Student: The target is the Hpt domain-containing protein from Jiella flava: MTAQPSKTDLIDAKLRTLTEKFRTSTLGDIERLHEIVRDTDSEVGPRRDGMRRIAHSLAGRAGTFGFPKITAAAAELEDAIVAGQEDLEGLLQRLTAAVESELTTETVTTGG

The starting nanobody is: QVQLVETGGGLVQPGGSLRLSCTASGFKIEYFKMTWYRQAPGKQRELVAVINADGSSTNYTDSVRGRFTISRDNTKNMVYLQMNSLKPEDTAVYYCNVDTLSSWGQGTQVTVSS

A model of the two together, with the target as the first chain:
Amino acid sequence: MTAQPSKTDLIDAKLRTLTEKFRTSTLGDIERLHEIVRDTDSEVGPRRDGMRRIAHSLAGRAGTFGFPKITAAAAELEDAIVAGQEDLEGLLQRLTAAVESELTTETVTTGG
Amino acid sequence: QVQLVETGGGLVQPGGSLRLSCTASGFKIEYFKMTWYRQAPGKQRELVAVINADGSSTNYTDSVRGRFTISRDNTKNMVYLQMNSLKPEDTAVYYCNVDTLSSWGQGTQVTVSS
């Protein structure tokens, strides 16, 4: 007898799907931030504004999904950009570490 | 599309050596720590080795420390696992991954038997 998924099961599956999309988009955001920091050819203003927008969006999304370390680190990066701080690499590395710490997957997955 | 492809597995006698490779595509590994895992039949997947983004820090599960060496080549977008002094207990499918993803490649089978 096959049980139908309950309403709670369907909600849990949707939350897992949204969380996976967050994981993938966050990987891209971190990569983009590192690329911007390394880019010495583009104008500083647009580069800093690009970083600010990414950090702002990431802080909001991380807060929504309940990842407080990512939220705090992204907000610190955004605040530093707004305040005109020039050396952002340390903050970006702390944000990267927060992502790795809070988004680390469990090792309990079947191989197939 | 993020993809991780493991190669280099095979059948080897106890005491032998193998070198596993992990080729990443769809992202640059250079900004992220990378991890090797393994899963033996009927067991949960376990962490084997970790290497930070620039390769300056590594760590290993106790059962492989001193025998396995994780390394990376960020210019080729690859991670490696050198496995020496292999034991039957090392028999497993080996996987690499970036810590933020929950999707896995096919892995590469390592079988250590006499």

All structures and changes in binding here are predictions, not measurements.

Numbering each chain sequentially, what does F32Y in the binder's CDR1 do?

Tutor: Computed binding goes down sharply. F32 rests against the target's L27 and I30, whereas the tyrosine design has no reliable pose. The added hydroxyl may be hard to accommodate beside those greasy side chains.

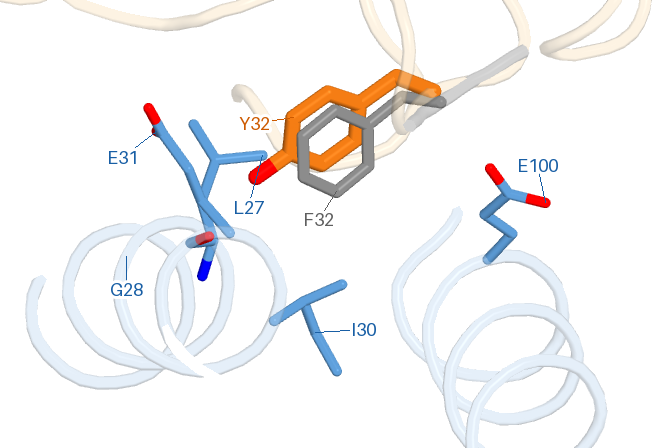
F32Y overlaid on the earlier pose near target L27, I30 and E31, with the old side chain gray, the new one orange and target residues blue. Dashes in these pictures mark polar contacts in a single prediction; a bond that most other predictions lack is treated as absent in the text.

Student: What about E30D in CDR1 with D99N in CDR3?

Tutor: The pair is predicted to be tolerated, ranking about level with the current lead. The shorter D30 loses the salt bridge to target R38, while N99 keeps the backbone hydrogen bond to target T105. Neither that bridge nor the charge at 99 seems essential.

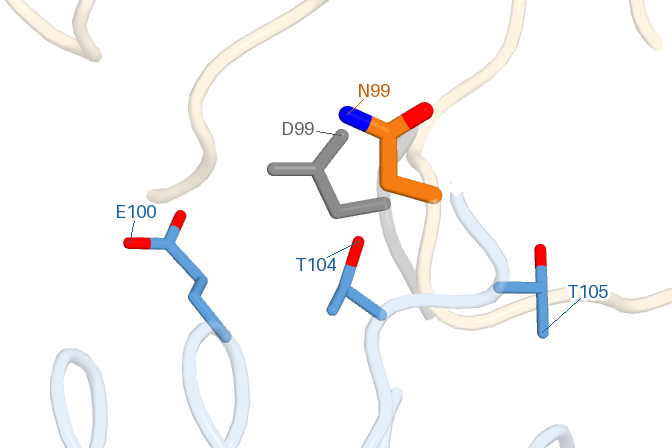
D99N near target E100, T104 and T105.

Student: And S102R in CDR3?

Tutor: It ranks worse. S102 hydrogen-bonds to target E20 and lies against T105, but with arginine the binder's placement is uncertain. Arginine could pair with E20 in principle, so its bulk or the target's nearby R23 may be the obstacle.

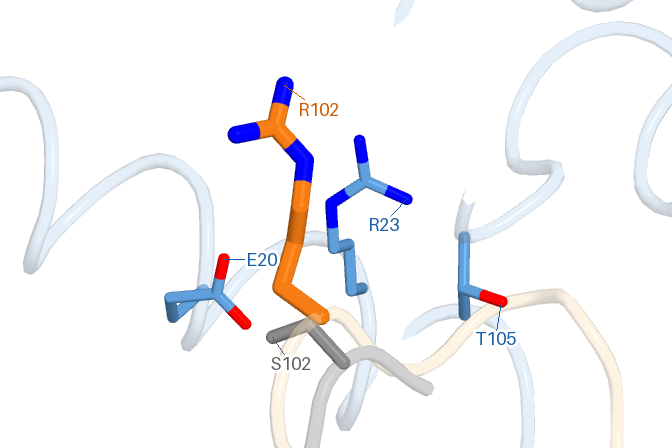
S102R near target E20, R23 and T105.

Student: Suppose S102R comes with D99G.

Tutor: That is strongly disfavored by the calculation. No dependable pose remains to show either the bond to target E20 or the backbone bond to T105. The drop exceeds that for S102R alone, so glycine seems to add a cost, perhaps by loosening the loop.

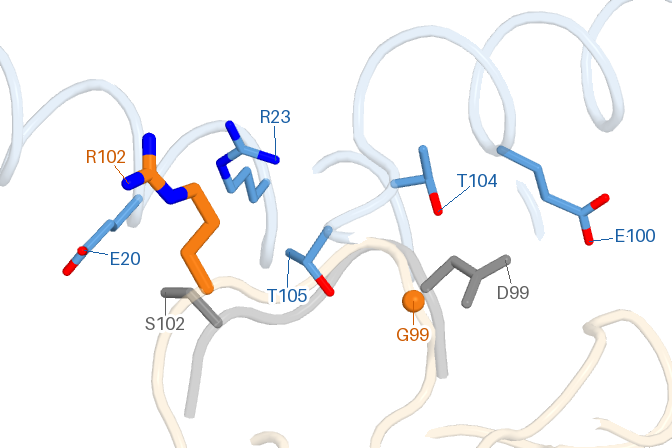
S102R and D99G near target E20, R23, E100, T104 and T105.

Student: How does F27V in CDR1 fare with D99Y?

Tutor: The combination is expected to hurt. Binder F27 only grazes target E31, and D99 binds through its backbone, so the old contacts explain little. The new pose is uncertain, and either mutation could be responsible.

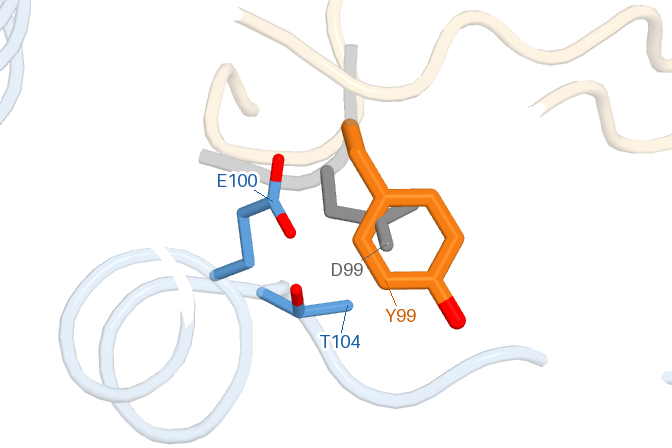
D99Y near target E100 and T104.

Student: What about Y31F and F32L, both in CDR1?

Tutor: This design ranks far worse. Y31 lies across the target's E31, H34, E35 and R38, hydrogen-bonding to the last two. Phenylalanine lacks its hydroxyl, and leucine removes the neighboring ring from target L27 and I30. With no convincing pose, this design cannot separate the two effects.

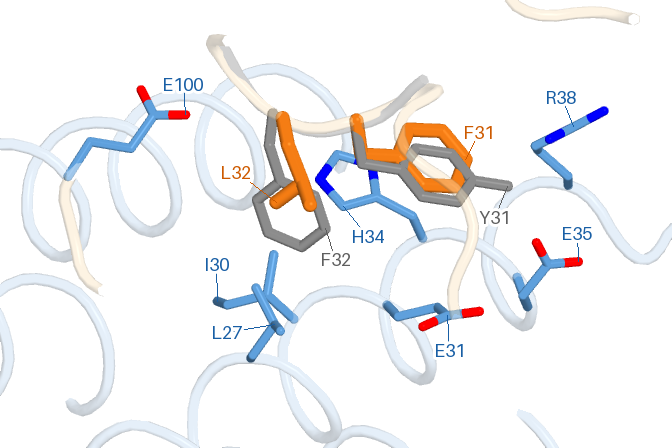
Y31F and F32L overlaid on the earlier pose near target L27, I30, E31, H34, E35 and R38.

Student: And Y31E with L101S in CDR3?

Tutor: They are predicted to be very damaging, and the binder finds no clear position. Glutamate replaces a ring with negative charge beside target E31 and E35, while serine removes the leucine that covered target L27. Either could be costly.

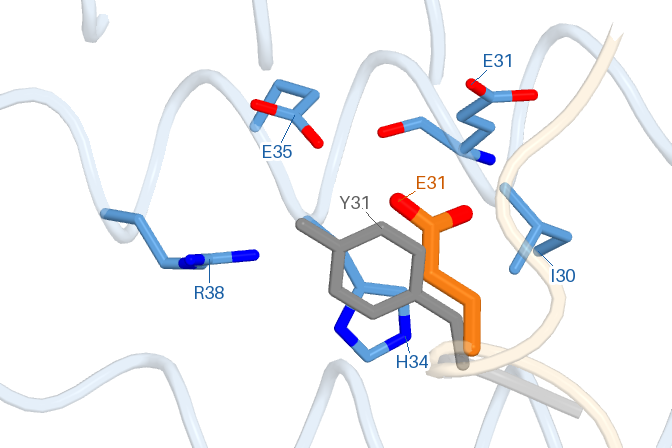
Y31E overlaid on the earlier pose near target I30, E31, H34, E35 and R38.

Student: What does F32L do alone?

Tutor: Computed binding falls steeply, again without a trustworthy pose. This mutation could account for the earlier Y31F and F32L result by itself. Since leucine and tyrosine both fare badly, target L27 and I30 seem to prefer phenylalanine's particular shape and nonpolar ring.

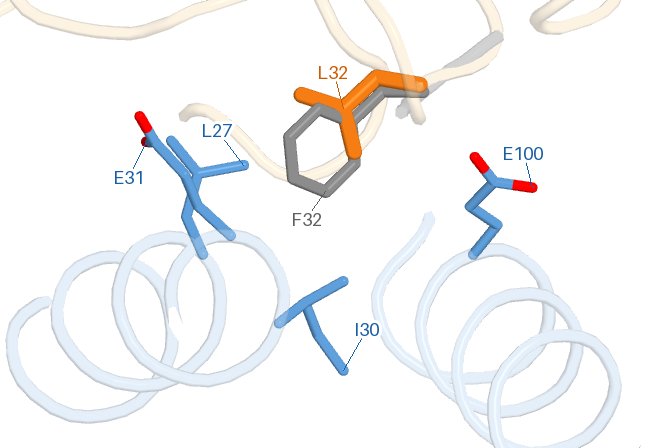
F32L overlaid on the earlier pose near target L27, I30, E31 and E100.

Student: How about Y31W with S102D?

Tutor: The calculation heavily disfavors them and settles on no pose. Tryptophan is larger and lacks tyrosine's hydroxyl for bonding to target E35 and R38. Aspartate puts an acid where serine bonded to the acidic target E20. The blame cannot be divided.

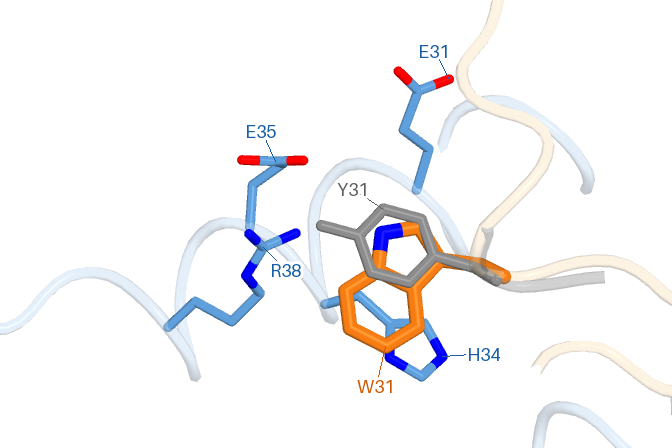
Y31W overlaid on the earlier pose near target E31, H34, E35 and R38.

Student: What happens with K33R in CDR1?

Tutor: It is expected to help, and becomes the current lead. Like lysine, arginine lies against target E100 and bonds to it through the binder's backbone. It adds hydrogen bonds to E100's backbone and to target T104, plausibly because its broad tip offers more donors. Meanwhile binder L101 gains contact with target R23 and loses its backbone bond to T105.

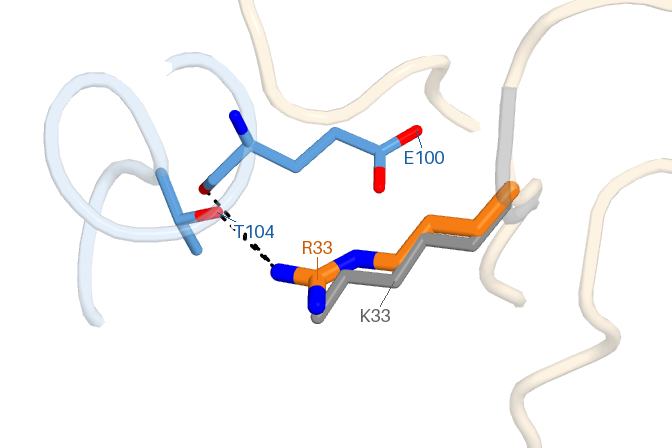
K33R near target E100 and T104.

Student: With R33 in place, what does D99G do?

Tutor: It ranks worse than the current lead. D99 now leans on target T104; glycine gives that up but makes a backbone bond to T105, and binder W104 meets target E106. These contacts do not clearly explain the decline, though extra loop flexibility might.

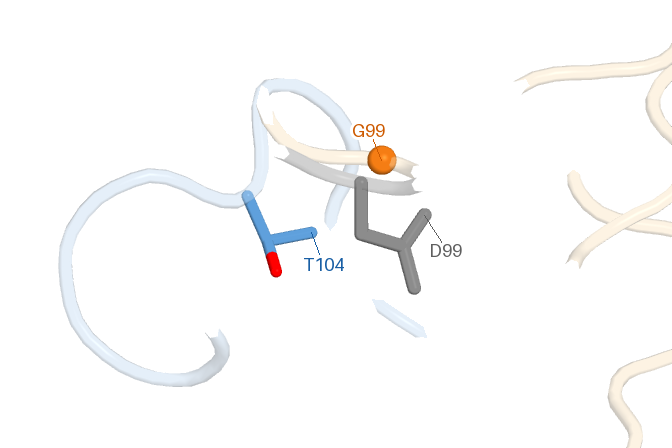
D99G near target T104.

Student: And R33H?

Tutor: Computed binding drops a long way, and the pose becomes unreliable. Histidine is shorter and mostly uncharged, so it probably cannot reproduce arginine's bonds to target E100 and T104.

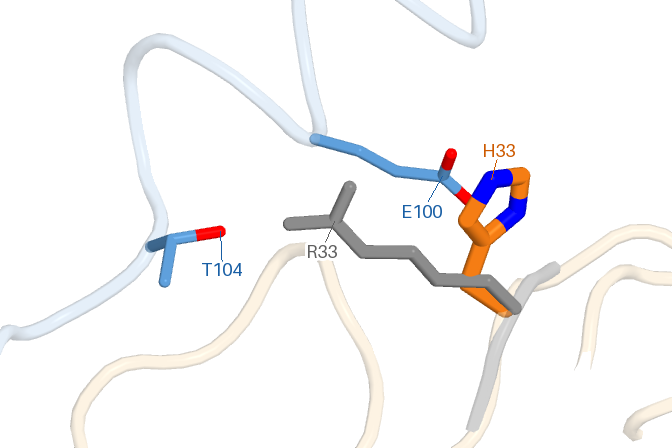
R33H overlaid on the earlier pose near target E100 and T104.

Student: What about F32Y on this lead?

Tutor: It is again predicted to be highly damaging. F32 here contacts target L27, I30 and E31, while tyrosine leaves the placement unresolved. The apparent intolerance of a hydroxyl persists with R33 next door.

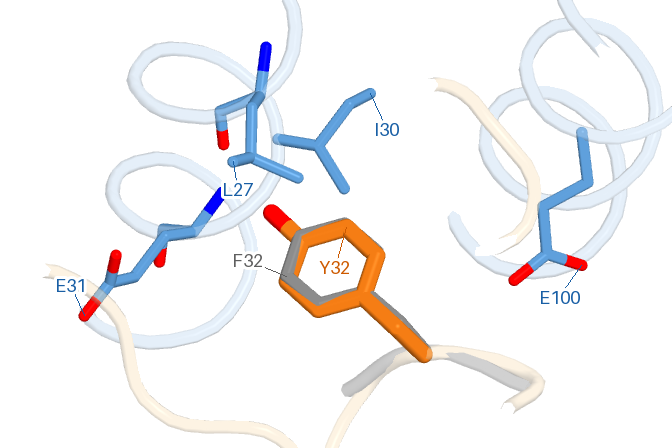
F32Y overlaid on the earlier pose near target L27, I30, E31 and E100.

Student: Suppose D99G is paired with T100I in CDR3.

Tutor: The pair is predicted to be advantageous, and both mutations enter the current lead. T100 touched target L103 and made a backbone bond to R23. Isoleucine keeps both and also reaches target L27, V99 and E100, a largely hydrophobic patch. G99 only brushes the target, while the binder's framework residues R45 and W104 gain a salt bridge and packing, respectively, with target E106. Since D99G alone ranked worse, isoleucine probably drives the gain, though it may need glycine's flexibility.

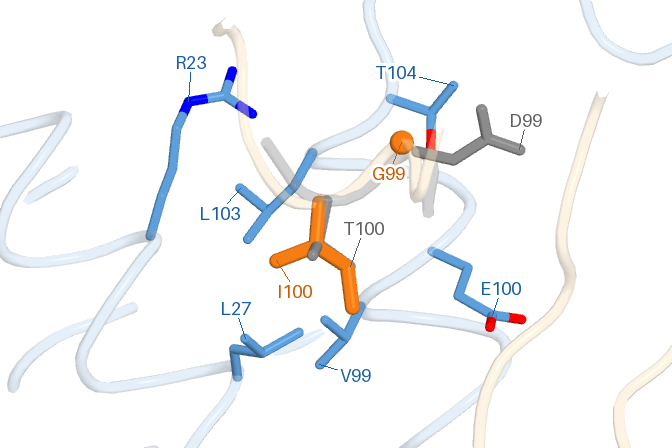
T100I and D99G near target R23, L27, V99, E100, L103 and T104.

Student: From there, what does V98Y in CDR3 do?

Tutor: It ranks much worse. Valine scarcely reaches target L27, whereas tyrosine presses against it, and binder F27 gains contacts with target T24, G28 and E31. However, binder I100 loses target V99, and binder L47 loses target V108. The larger ring may shift the binder out of a better fit.

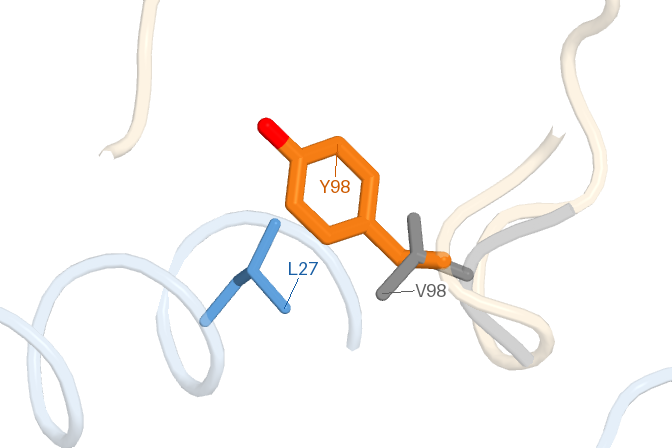
V98Y near target L27.

Student: And L101E?

Tutor: This is expected to hurt badly. Leucine sits against target R23 and L27; glutamate trades that for a hydrogen bond to target T24, and binder R45 loses its bridge to target E106. Nonpolar packing seems to matter more here than the new bond.

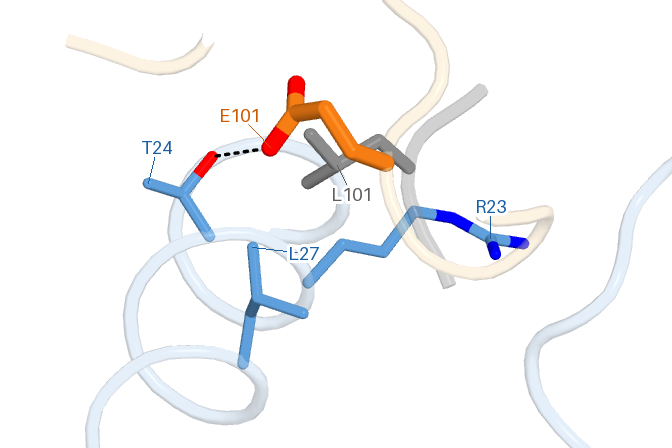
L101E near target R23, T24 and L27.

Student: What about I100Y?

Tutor: Computed binding goes down. Tyrosine touches the same target residues as isoleucine, and binder V98 gains target L27. But binder L101 loses target R23, and R45 and W104 both lose target E106. The ring may fit only by displacing other parts of the binder.

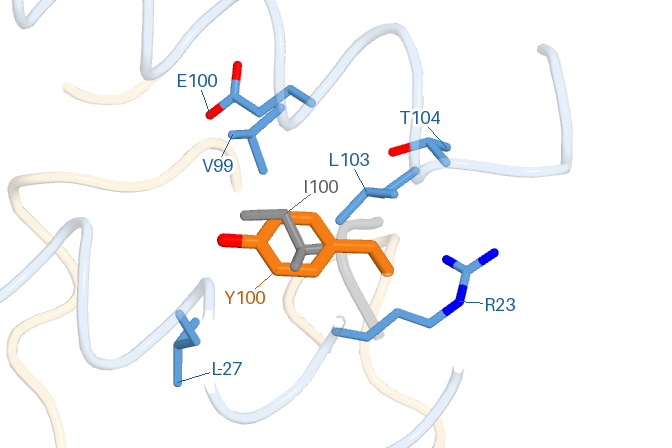
I100Y near target R23, L27, V99, E100, L103 and T104.

Student: And G99R with I100W?

Tutor: Together they are strongly disfavored. R99 reaches target E106, and W100 keeps isoleucine's contacts while also resting on target R23. Binder R33 gains a salt bridge to target E100 but loses its packing there and its bond to T104, and binder R45's bridge to E106 disappears. Crowding is plausible, though neither mutation is isolated.

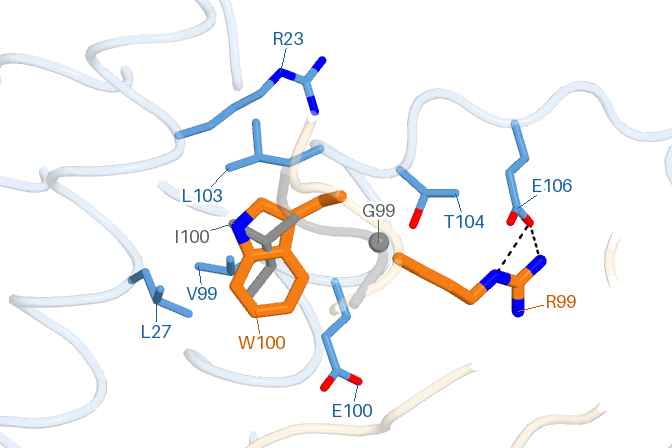
I100W and G99R near target R23, L27, V99, E100, L103, T104 and E106.

Student: What does F27Y do?

Tutor: It ranks far below the current lead. Both rings contact target L27. Binder R33 gains a salt bridge to target E100, and G99 a backbone bond to T105, but binder Y31 loses its hold on target E35, and I100 loses E100. The hydroxyl may nudge CDR1 out of position.

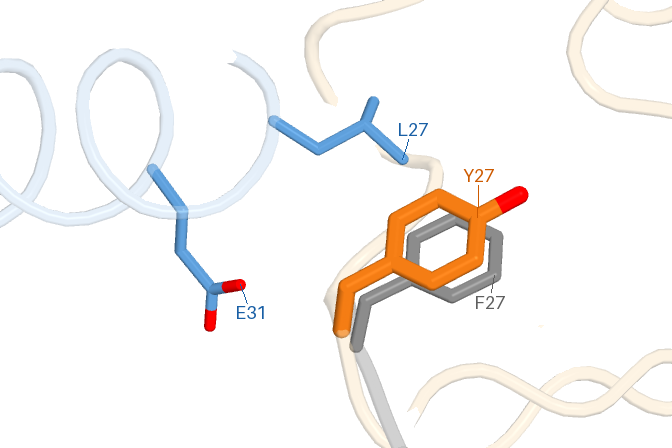
F27Y near target L27 and E31.

Student: Which design is best overall?

Tutor: The one carrying K33R, D99G and T100I, which ranks far above the start and has a confidently predicted interface: QVQLVETGGGLVQPGGSLRLSCTASGFKIEYFRMTWYRQAPGKQRELVAVINADGSSTNYTDSVRGRFTISRDNTKNMVYLQMNSLKPEDTAVYYCNVGILSSWGQGTQVTVSS

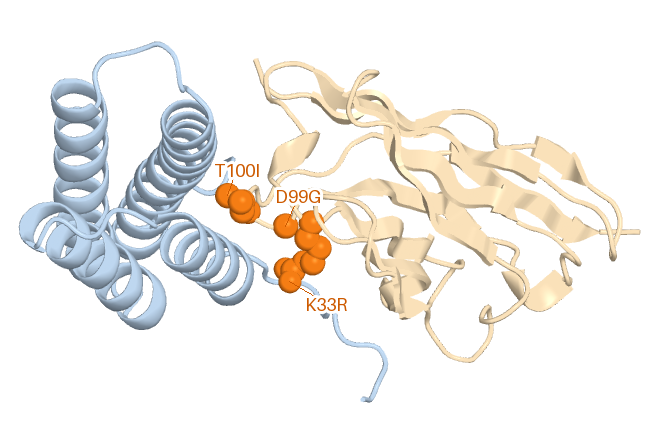
The final complex, with the target pale blue, the binder pale orange and side chains that differ from the start as orange spheres.

Student: So what does this target want from a binder?

Tutor: The predictions favor nonpolar cover around target L27, supplied by binder F27, F32, I100 and L101. Phenylalanine suits 27 and 32, while isoleucine at 100 extends that cover to target V99 and L103. They also favor arginine at 33, bonding to target E100 and T104.

Binder Y31 spans target E31, H34, E35 and R38, and the small S102 bonds to target E20. Both look worth keeping, although Y31 is never changed alone. Binder R45 and W104 add support at target E106, and glycine at 99 is favored only alongside I100.

The calculations argue against added hydroxyls at 27 or 32, leucine at 32, histidine at 33, large rings at 98 or 100, glutamate at 101 and arginine at 102. They favor side chains that add contacts while preserving the surrounding fit.